The target is the dual-action ribosomal maturation protein DarP, from unclassified Gammaproteobacteria.

Target sequence: MLDPVNEQPEKPSKTRRKKDMIALQKLGETLVNLPKSQLAKIPVPDELLEAVTVARSLKDHEAKRRQFQYIGKIMREIDPEPIKAALRKIESNSEANTVQFHQAEQWREKLIANGDDALQELLGIYPQLDRQSMRQLIRKAQYDRAHTKNSGAATMLFRCVRELLDN

Starting nanobody, numbered sequentially: QVQLVESGGGLVQAGGSLRLSCVVSGSIGLFYPIGWYRQAPGKQRELVAAINSFGNTEYVDSVKGRFTISKDNAKKTVYLQMNSLKPEDTADYFCNLENILNPGDEVWGQGTQVTVSS

Predicted structure:
């Protein structure tokens, strides 16, 4: 029996309010687990940032658990929407990177399968690419595949295409 | 559009083991903890175990030491290994994907029945 979706007006039930409070604590814990470069992009109020920084330095399991509870208390006293908005932006950028990853995979396979024809097509899109270097990588990747070898050529081909897509 | 499909339930004798699987289909974000809940007849649904995107786990006290939640990101599958099963573990088990950015947007599977006989 499913009971998680509340279609009623915005006055949440007792169960829903408990879930909202748990979600706020987990939101605070997410800040502790983010890479530093991502955390730097989030507008974290000073009190919360100090608490998060302490939590990131703690190695004792019980001390870290108590610090997470304290972070949860702070999270209930602030407006979480700027933090949520920044996290949504980080998530959206990750999705864009996923699309580019798949596009680079598709180009790599097309280049290995079709050789010069695919390279000519790619050149039509990115005239600035290094034709000679790319052709050498394609030939080496084709050789590796035909002989069940791994020289790293397919990986380098992927990275070259990924760089073009980032441009 | 995310869907959760549970499997692995069944009938088992007390002291036995089962492994539940929750396969996640569709696109999920970075901030979506996944949990197992259970509901016995006439009881409220309760959390059993949860795992977040960073691998952190939590368990209800009654299953600590007996149940283990784990995650295979490549297969988009969350497992609940249930050892030393007791008759009081008999319940419908549900996989839940929580959205901590929008708490009302959680997703539930249809459930899988676990029956532990004495």
């Amino acid at each position: 029996m499913l009971d998680p979706v509340n279609e009623q007006p915005e006055k949440p039930s007792k169960t829903r309010r408990k879930k909202d409070m748990i979600a706020l604590q987990k939101l605070g814990e997410t800040l502790v687990n983010l890479p530093k470069s991502q955390l730097a992009k989030i507008p974290v109020p000073d009190e919360l940032l100090e608490a998060v920084t302490v939590a990131r330095s703690l190695k004792d399991h019980e001390a870290k658990r108590r610090q997470f509870q304290y972070i949860g208390k702070i999270m209930r006293e602030i407006d979480p929407e700027p933090i949520k908005a920044a996290l949504r932006k980080i998530e959206s950028n990750s999705e864009a990177n996923t699309v580019q990853f798949h596009q680079a995979e598709q180009w790599r396979e097309k280049l290995i399968a079709n050789g010069d024809d695919a390279l000519q097509e790619l050149l039509g899109i990115y005239p600035q690419l290094d034709r000679q270097s790319m052709r050498q990588l394609i030939r080496k990747a084709q050789y590796d595949r035909a002989h069940t070898k791994n020289s790293g050529a397919a990986t380098m081909l992927f990275r070259c295409v990924r760089e073009l897509l980032d441009n | 559009q995310v869907q959760l499909v549970e499997s692995g339930g069944g009938l088992v004798q007390a002291g036995g083991s089962l492994r539940l699987s929750c396969v996640v289909s569709g696109s999920i974000g970075l901030f979506y903890p996944i949990g197992w809940y259970r509901q016995a007849p006439g009881k409220q649904r309760e959390l059993v175990a949860a795992i977040n995107s960073f691998g952190n786990t939590e368990y209800v006290d009654s299953v600590k030491g007996r149940f283990t939640i784990s995650k295979d990101n490549a297969k988009k599958t969350v497992y609940l290994q249930m050892n030393s099963l007791k008759p009081e573990d008999t319940a419908d088990y549900f996989c839940n994907l929580e959205n901590i950015l929008n708490p009302g947007d959680e997703v539930w599977g249809q459930g899988t029945q676990v029956t532990v006989s004495s």

No binding measurements enter this account, and every structure and outcome is a prediction.

Problem: The starting nanobody is the first template, the best design so far and the basis of each mutant. It has no reliable placement on the target, so its residues have no assignable contacts. What does L101→A in CDR3 do?

Solution: The mutant is a poorer predicted binder. Its placement is also uncertain, so contacts cannot explain the cost of shortening the side chain.

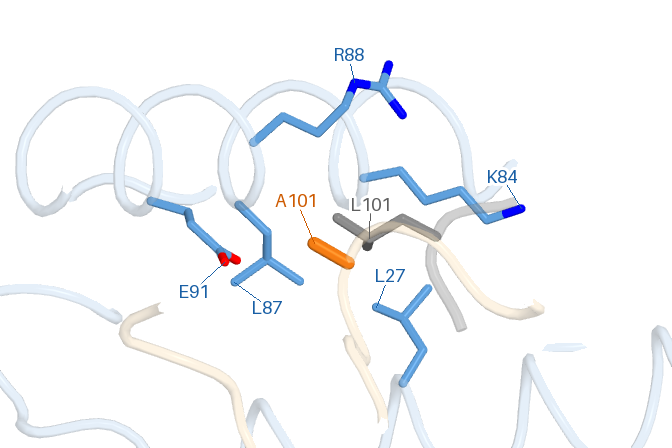
L101→A near target L27, K84, L87, R88 and E91, with the old side chain gray, the new one orange and target residues blue. Here and below, any dashes link polar atoms that lie close in one sampled model; the text counts only contacts that most of the models share.

Problem: What if the same leucine takes a positive charge, through L101→R?

Solution: The calculation disfavors it. The binding mode remains unresolved, and no structural reason can be given.

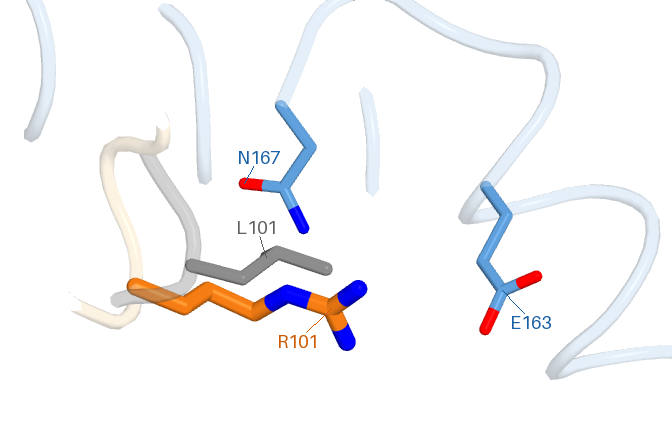
L101→R with target E163 and N167, the old binder overlaid on the new pose.

Problem: In CDR1, F31 likewise has no established partners. How does F31→S fare?

Solution: It is predicted to bind more weakly. Losing a large hydrophobic ring may matter, but there is no dependable pose to check this against.

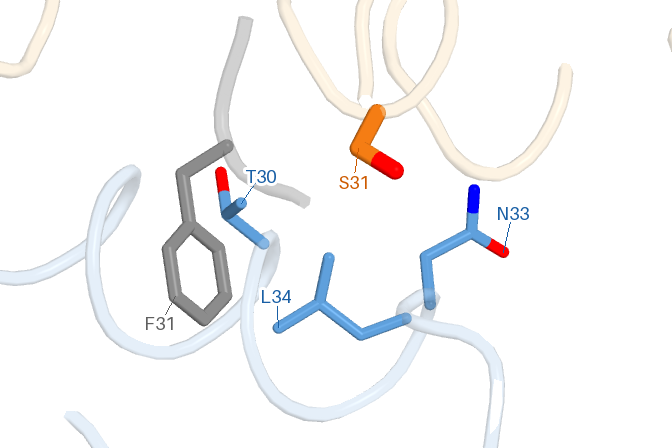
F31→S with target T30, N33 and L34, the old binder overlaid on the new pose.

Problem: E106→S removes a negative charge from CDR3, where contacts are still undefined. What follows?

Solution: The substitution is predicted to be tolerated, with no clear gain. The nanobody still lacks a settled position, and the template stays.

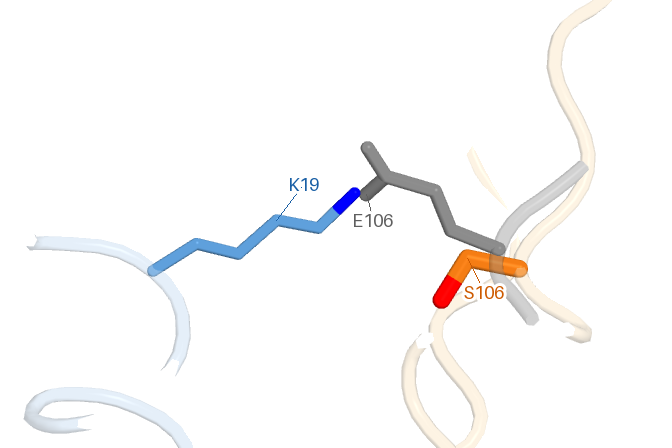
E106→S with target K19, the old binder overlaid on the new pose.

Problem: What happens when F31→H in CDR1 is combined with G104→Q in CDR3, both at sites without known contacts?

Solution: The pair is disfavored by the calculation. No trustworthy pose emerges, and the two effects cannot be separated.

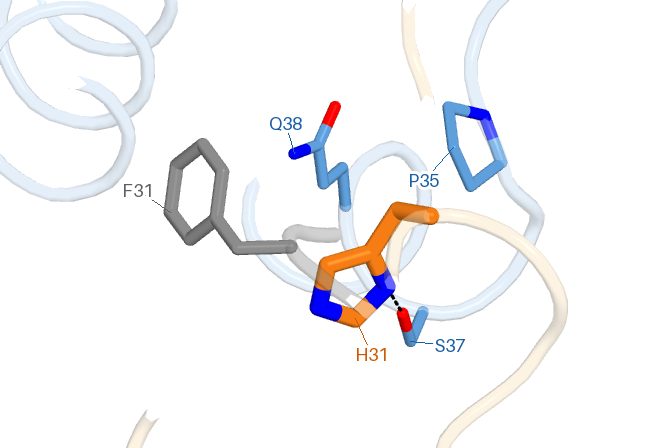
F31→H with target P35, S37 and Q38, the old binder overlaid on the new pose.

Problem: E98→F exchanges a CDR3 carboxylate, with no defined partner, for an aromatic ring. What is the effect?

Solution: This mutant is a far better predicted binder and becomes the template. The nanobody now has a credible pose, with F98 resting against K19, I22, A23 and K26 on a target helix. The ring probably suits the nonpolar patch formed by the isoleucine, the alanine and the hydrocarbon stems of the two lysines.

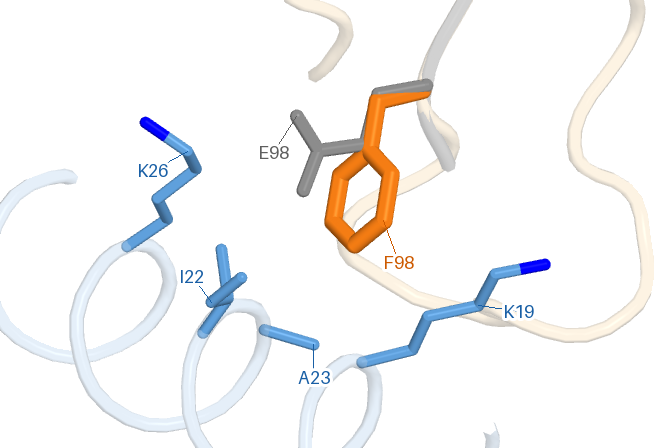
E98→F with target K19, I22, A23 and K26, the old binder overlaid on the new pose.

Problem: In this template, L101 lies against target K84, L87 and R88, and its backbone hydrogen-bonds to R88. What does L101→V change?

Solution: Weaker binding is predicted. Valine keeps contact with K84 and R88 but loses L87, and the backbone hydrogen bond moves to K84. The pose shifts, bringing nanobody L30 against target S94 and nanobody F31 against target L34. Valine is hydrophobic too, so its shorter reach is the likely shortcoming.

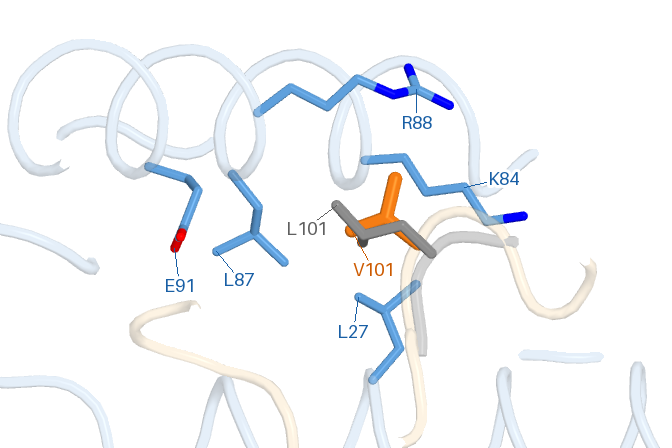
L101→V with target L27, K84, L87, R88 and E91.

Problem: In CDR1, S27 has no steady partner and P33 only grazes target K26. How do S27→R and P33→Q fare together?

Solution: The calculation favors the pair, and both enter the template. R27 forms a salt bridge with target E95, while Q33 lies against target K26 and hydrogen-bonds to it. The pose adjusts, and nanobody F31 meets target L34. Each new side chain complements a charged partner, so either or both could account for the gain.

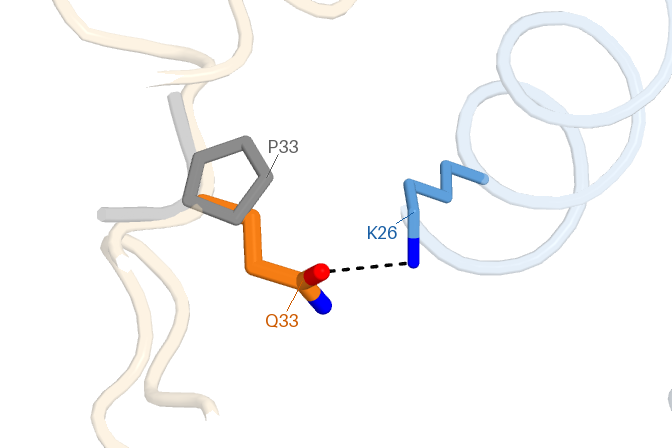
P33→Q with target K26.

Problem: Nanobody R27 pairs with target E95, and F98 covers target K19, I22, A23 and K26. What comes of restoring the original residues with R27→S and F98→E?

Solution: The double mutant is predicted to bind more weakly. S27 hardly reaches E95, and E98 trades the ring's broad contact for a salt bridge with K26. Nanobody Q33 loses its hydrogen bond to that lysine, and nanobody P103 leaves target K19. The new salt bridge apparently cannot repay these losses, though the cost cannot be divided between the substitutions.

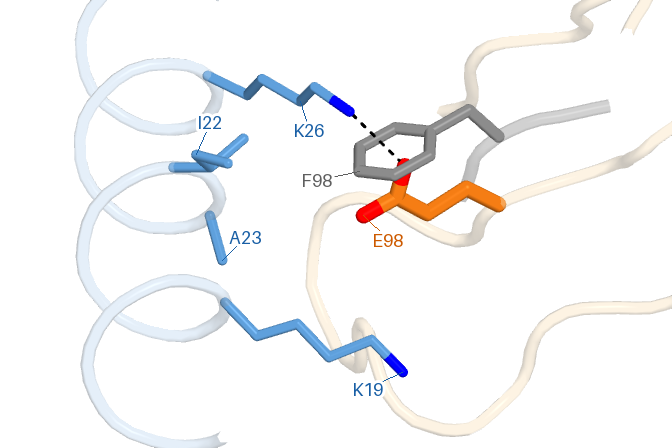
F98→E with target K19, I22, A23 and K26.

Problem: Nanobody F31 touches target T30, L34, L87 and E91. What is the result of F31→I?

Solution: It is predicted to be severely damaging. Isoleucine keeps only the packing with L87, along with a backbone hydrogen bond to E91. Hydrophobicity alone seems insufficient here: a broad ring can span both sides of the site, whereas a compact, branched side chain cannot.

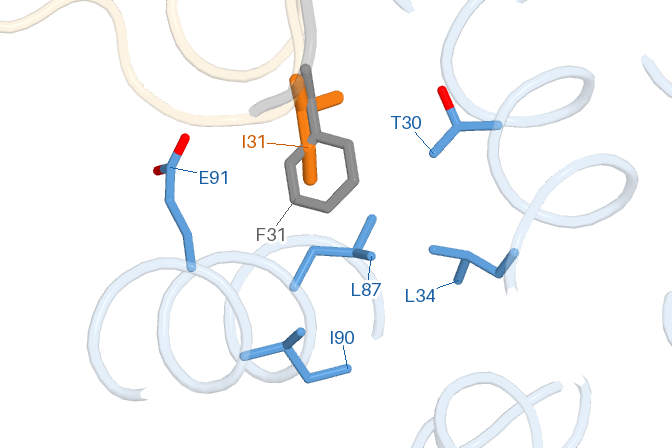
F31→I with target T30, L34, L87, I90 and E91.

Problem: G29 in CDR1 only brushes target E91. What does G29→T do?

Solution: Predicted binding is essentially unchanged, and the template keeps glycine. Threonine is just as marginal a neighbor of E91. Elsewhere, nanobody K64 approaches the like-charged target R65 and nanobody F98 loses target I22, with no evident net effect.

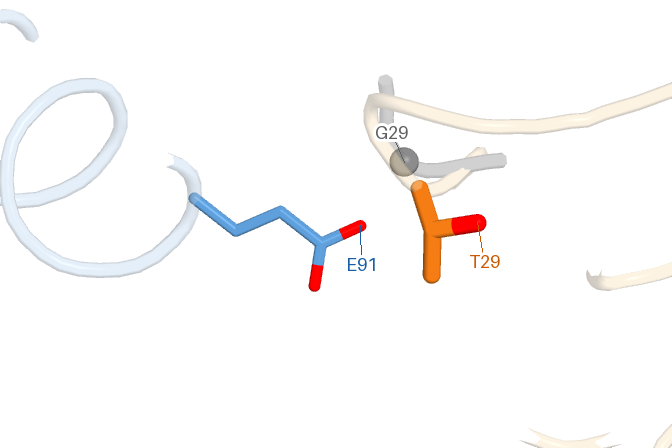
G29→T with target E91.

Problem: In CDR3, F98 rests on target K19, I22, A23 and K26, while L101 meets target K84, L87 and R88. What about F98→Y with L101→Q?

Solution: The result is a poorer predicted binder. Y98 retains only a glancing contact with K26. Q101 keeps leucine's partners and backbone hydrogen bond, and adds a hydrogen bond to target E91.

Around them, nanobody F31 exchanges target T30 and E91 for I90, and nanobody N102 settles against R88. Target K26 loses its bond to nanobody Q33 but gains a salt bridge with nanobody E58. Added polarity may suit these largely nonpolar contacts badly, although neither substitution is tested alone.

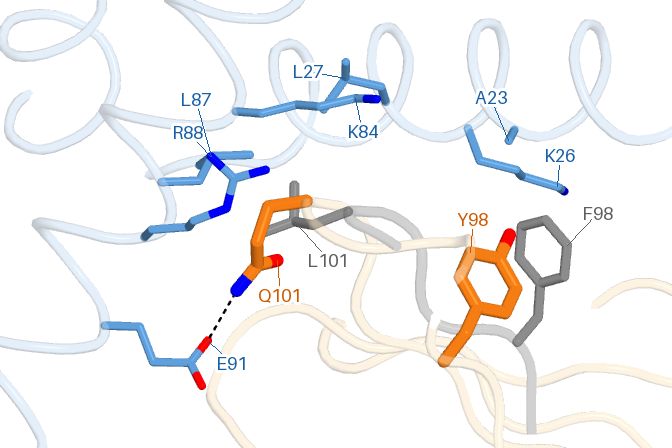
L101→Q and F98→Y with target A23, K26, L27, K84, L87, R88 and E91.

Problem: N102 in CDR3 hydrogen-bonds to target R88. How does N102→E compare?

Solution: The calculation shows no real preference, so asparagine stays. E102 makes a salt bridge with R88, but the backbone hydrogen bond of nanobody L101 switches from R88 to target K84, and nanobody F98 loses target I22. The gain and the losses may roughly cancel.

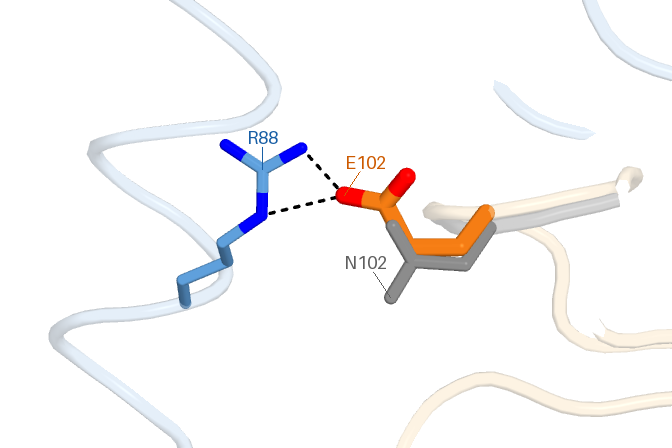
N102→E with target R88.

Problem: G29→L puts a larger, hydrophobic residue where glycine skims target E91. What happens?

Solution: This is predicted to be tolerated without benefit, and is not carried forward. Like threonine, leucine scarcely meets E91, suggesting that this position lies at the fringe of the interface.

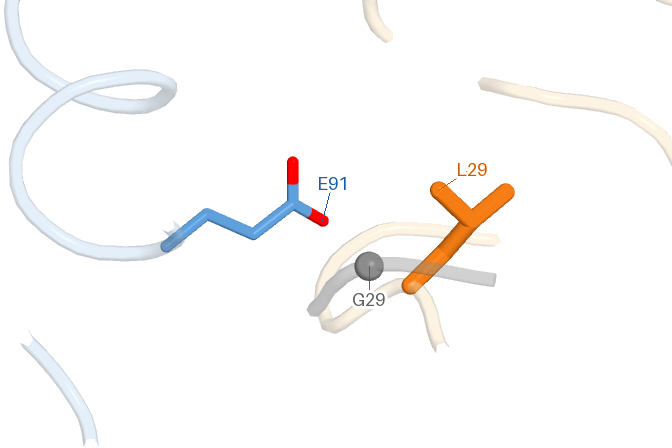
G29→L with target E91, the old binder overlaid on the new pose.

Problem: L101→H places a polar ring where leucine contacts target K84, L87 and R88. What is the outcome?

Solution: The calculation strongly disfavors it. Histidine hydrogen-bonds to target E91 but gives up leucine's packing and the backbone bond to R88. As the pose shifts, nanobody F31 gains target I90 and a backbone bond to E91, while F98 loses target K19 and P103 loses target K19 and A23. Position 101 appears to help seat the whole of CDR3.

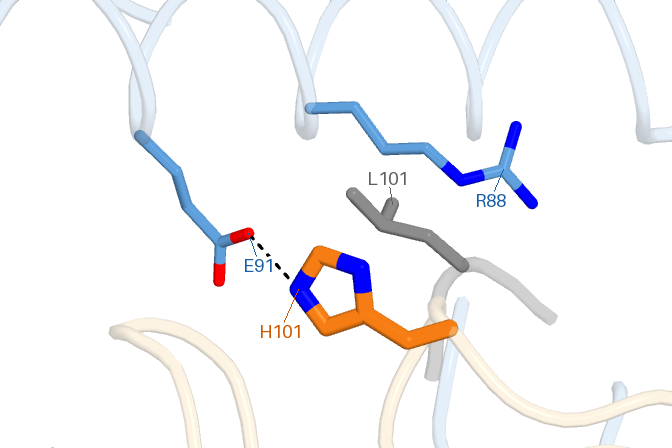
L101→H with target R88 and E91, the old binder overlaid on the new pose.

Problem: I100 in CDR3 lies against target K26 and L27. What does I100→F bring?

Solution: The mutant is predicted to bind more tightly and becomes the template. F100 keeps both partners. Nanobody L101 now also reaches target L27, and nanobody E58 forms a salt bridge with K26, although F98 loses contact with that lysine. The larger ring probably fills this nonpolar space more fully and settles its neighbors.

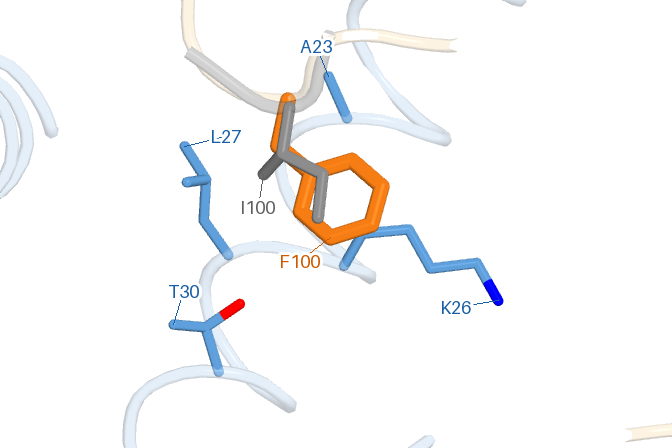
I100→F with target A23, K26, L27 and T30.

Problem: Nanobody L101 now touches target L27, K84, L87 and R88, with its backbone bonded to R88. How does L101→R fare in this setting?

Solution: Much weaker binding is predicted. Arginine forms salt bridges with target E91 and E95 in place of all leucine's contacts. The pose moves, with nanobody F98 losing target I22 and P103 losing target K19 and A23. A long, charged side chain seems ill suited to a leucine-lined site flanked by positive charges, even when it finds acidic partners nearby.

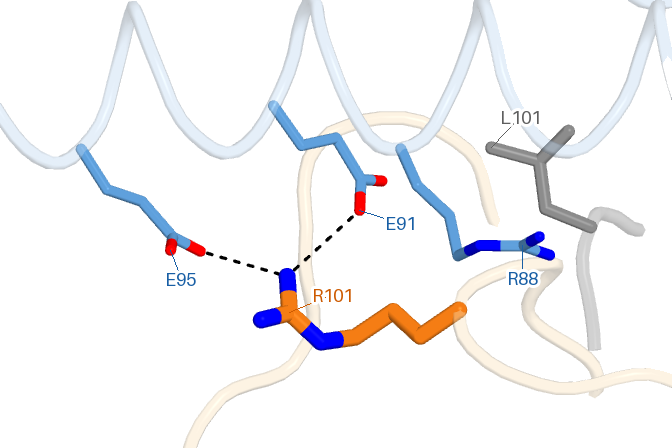
L101→R with target R88, E91 and E95, the old binder overlaid on the new pose.

The best design overall carries S27→R, P33→Q, E98→F and I100→F. It is a far better predicted binder than the starting nanobody, with a confidently modelled interface.

Final sequence: QVQLVESGGGLVQAGGSLRLSCVVSGRIGLFYQIGWYRQAPGKQRELVAAINSFGNTEYVDSVKGRFTISKDNAKKTVYLQMNSLKPEDTADYFCNLFNFLNPGDEVWGQGTQVTVSS

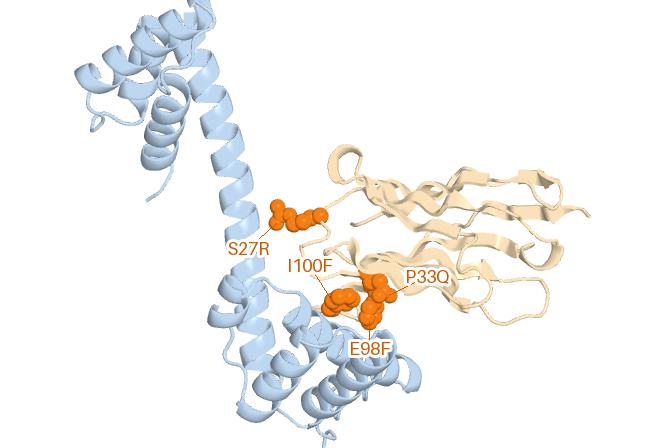
The whole final complex, with the target pale blue, the nanobody pale orange and side chains that differ from the start as orange spheres.

On this mostly helical site, the predictions favor a hydrophobic center built from well-fitting side chains. That means phenylalanine at nanobody position 98 against target K19, I22 and A23, at 100 against target K26 and L27, and at 31 across target T30, L34, L87 and E91. Position 101 prefers leucine, which reaches target L27, K84, L87 and R88. Nanobody F54 and P103 extend the packing, though neither is varied.

Around that center, the favored design supplies complementary polar groups. Nanobody R27 pairs with target E95, Q33 and E58 with target K26, N56 with target N33, and E106 with target K19. Positions 29 and 102 accept the substitutions tried without gain. The calculations advise against shrinking F31 or L101, and against trading central hydrophobic packing for a new hydrogen bond or salt bridge.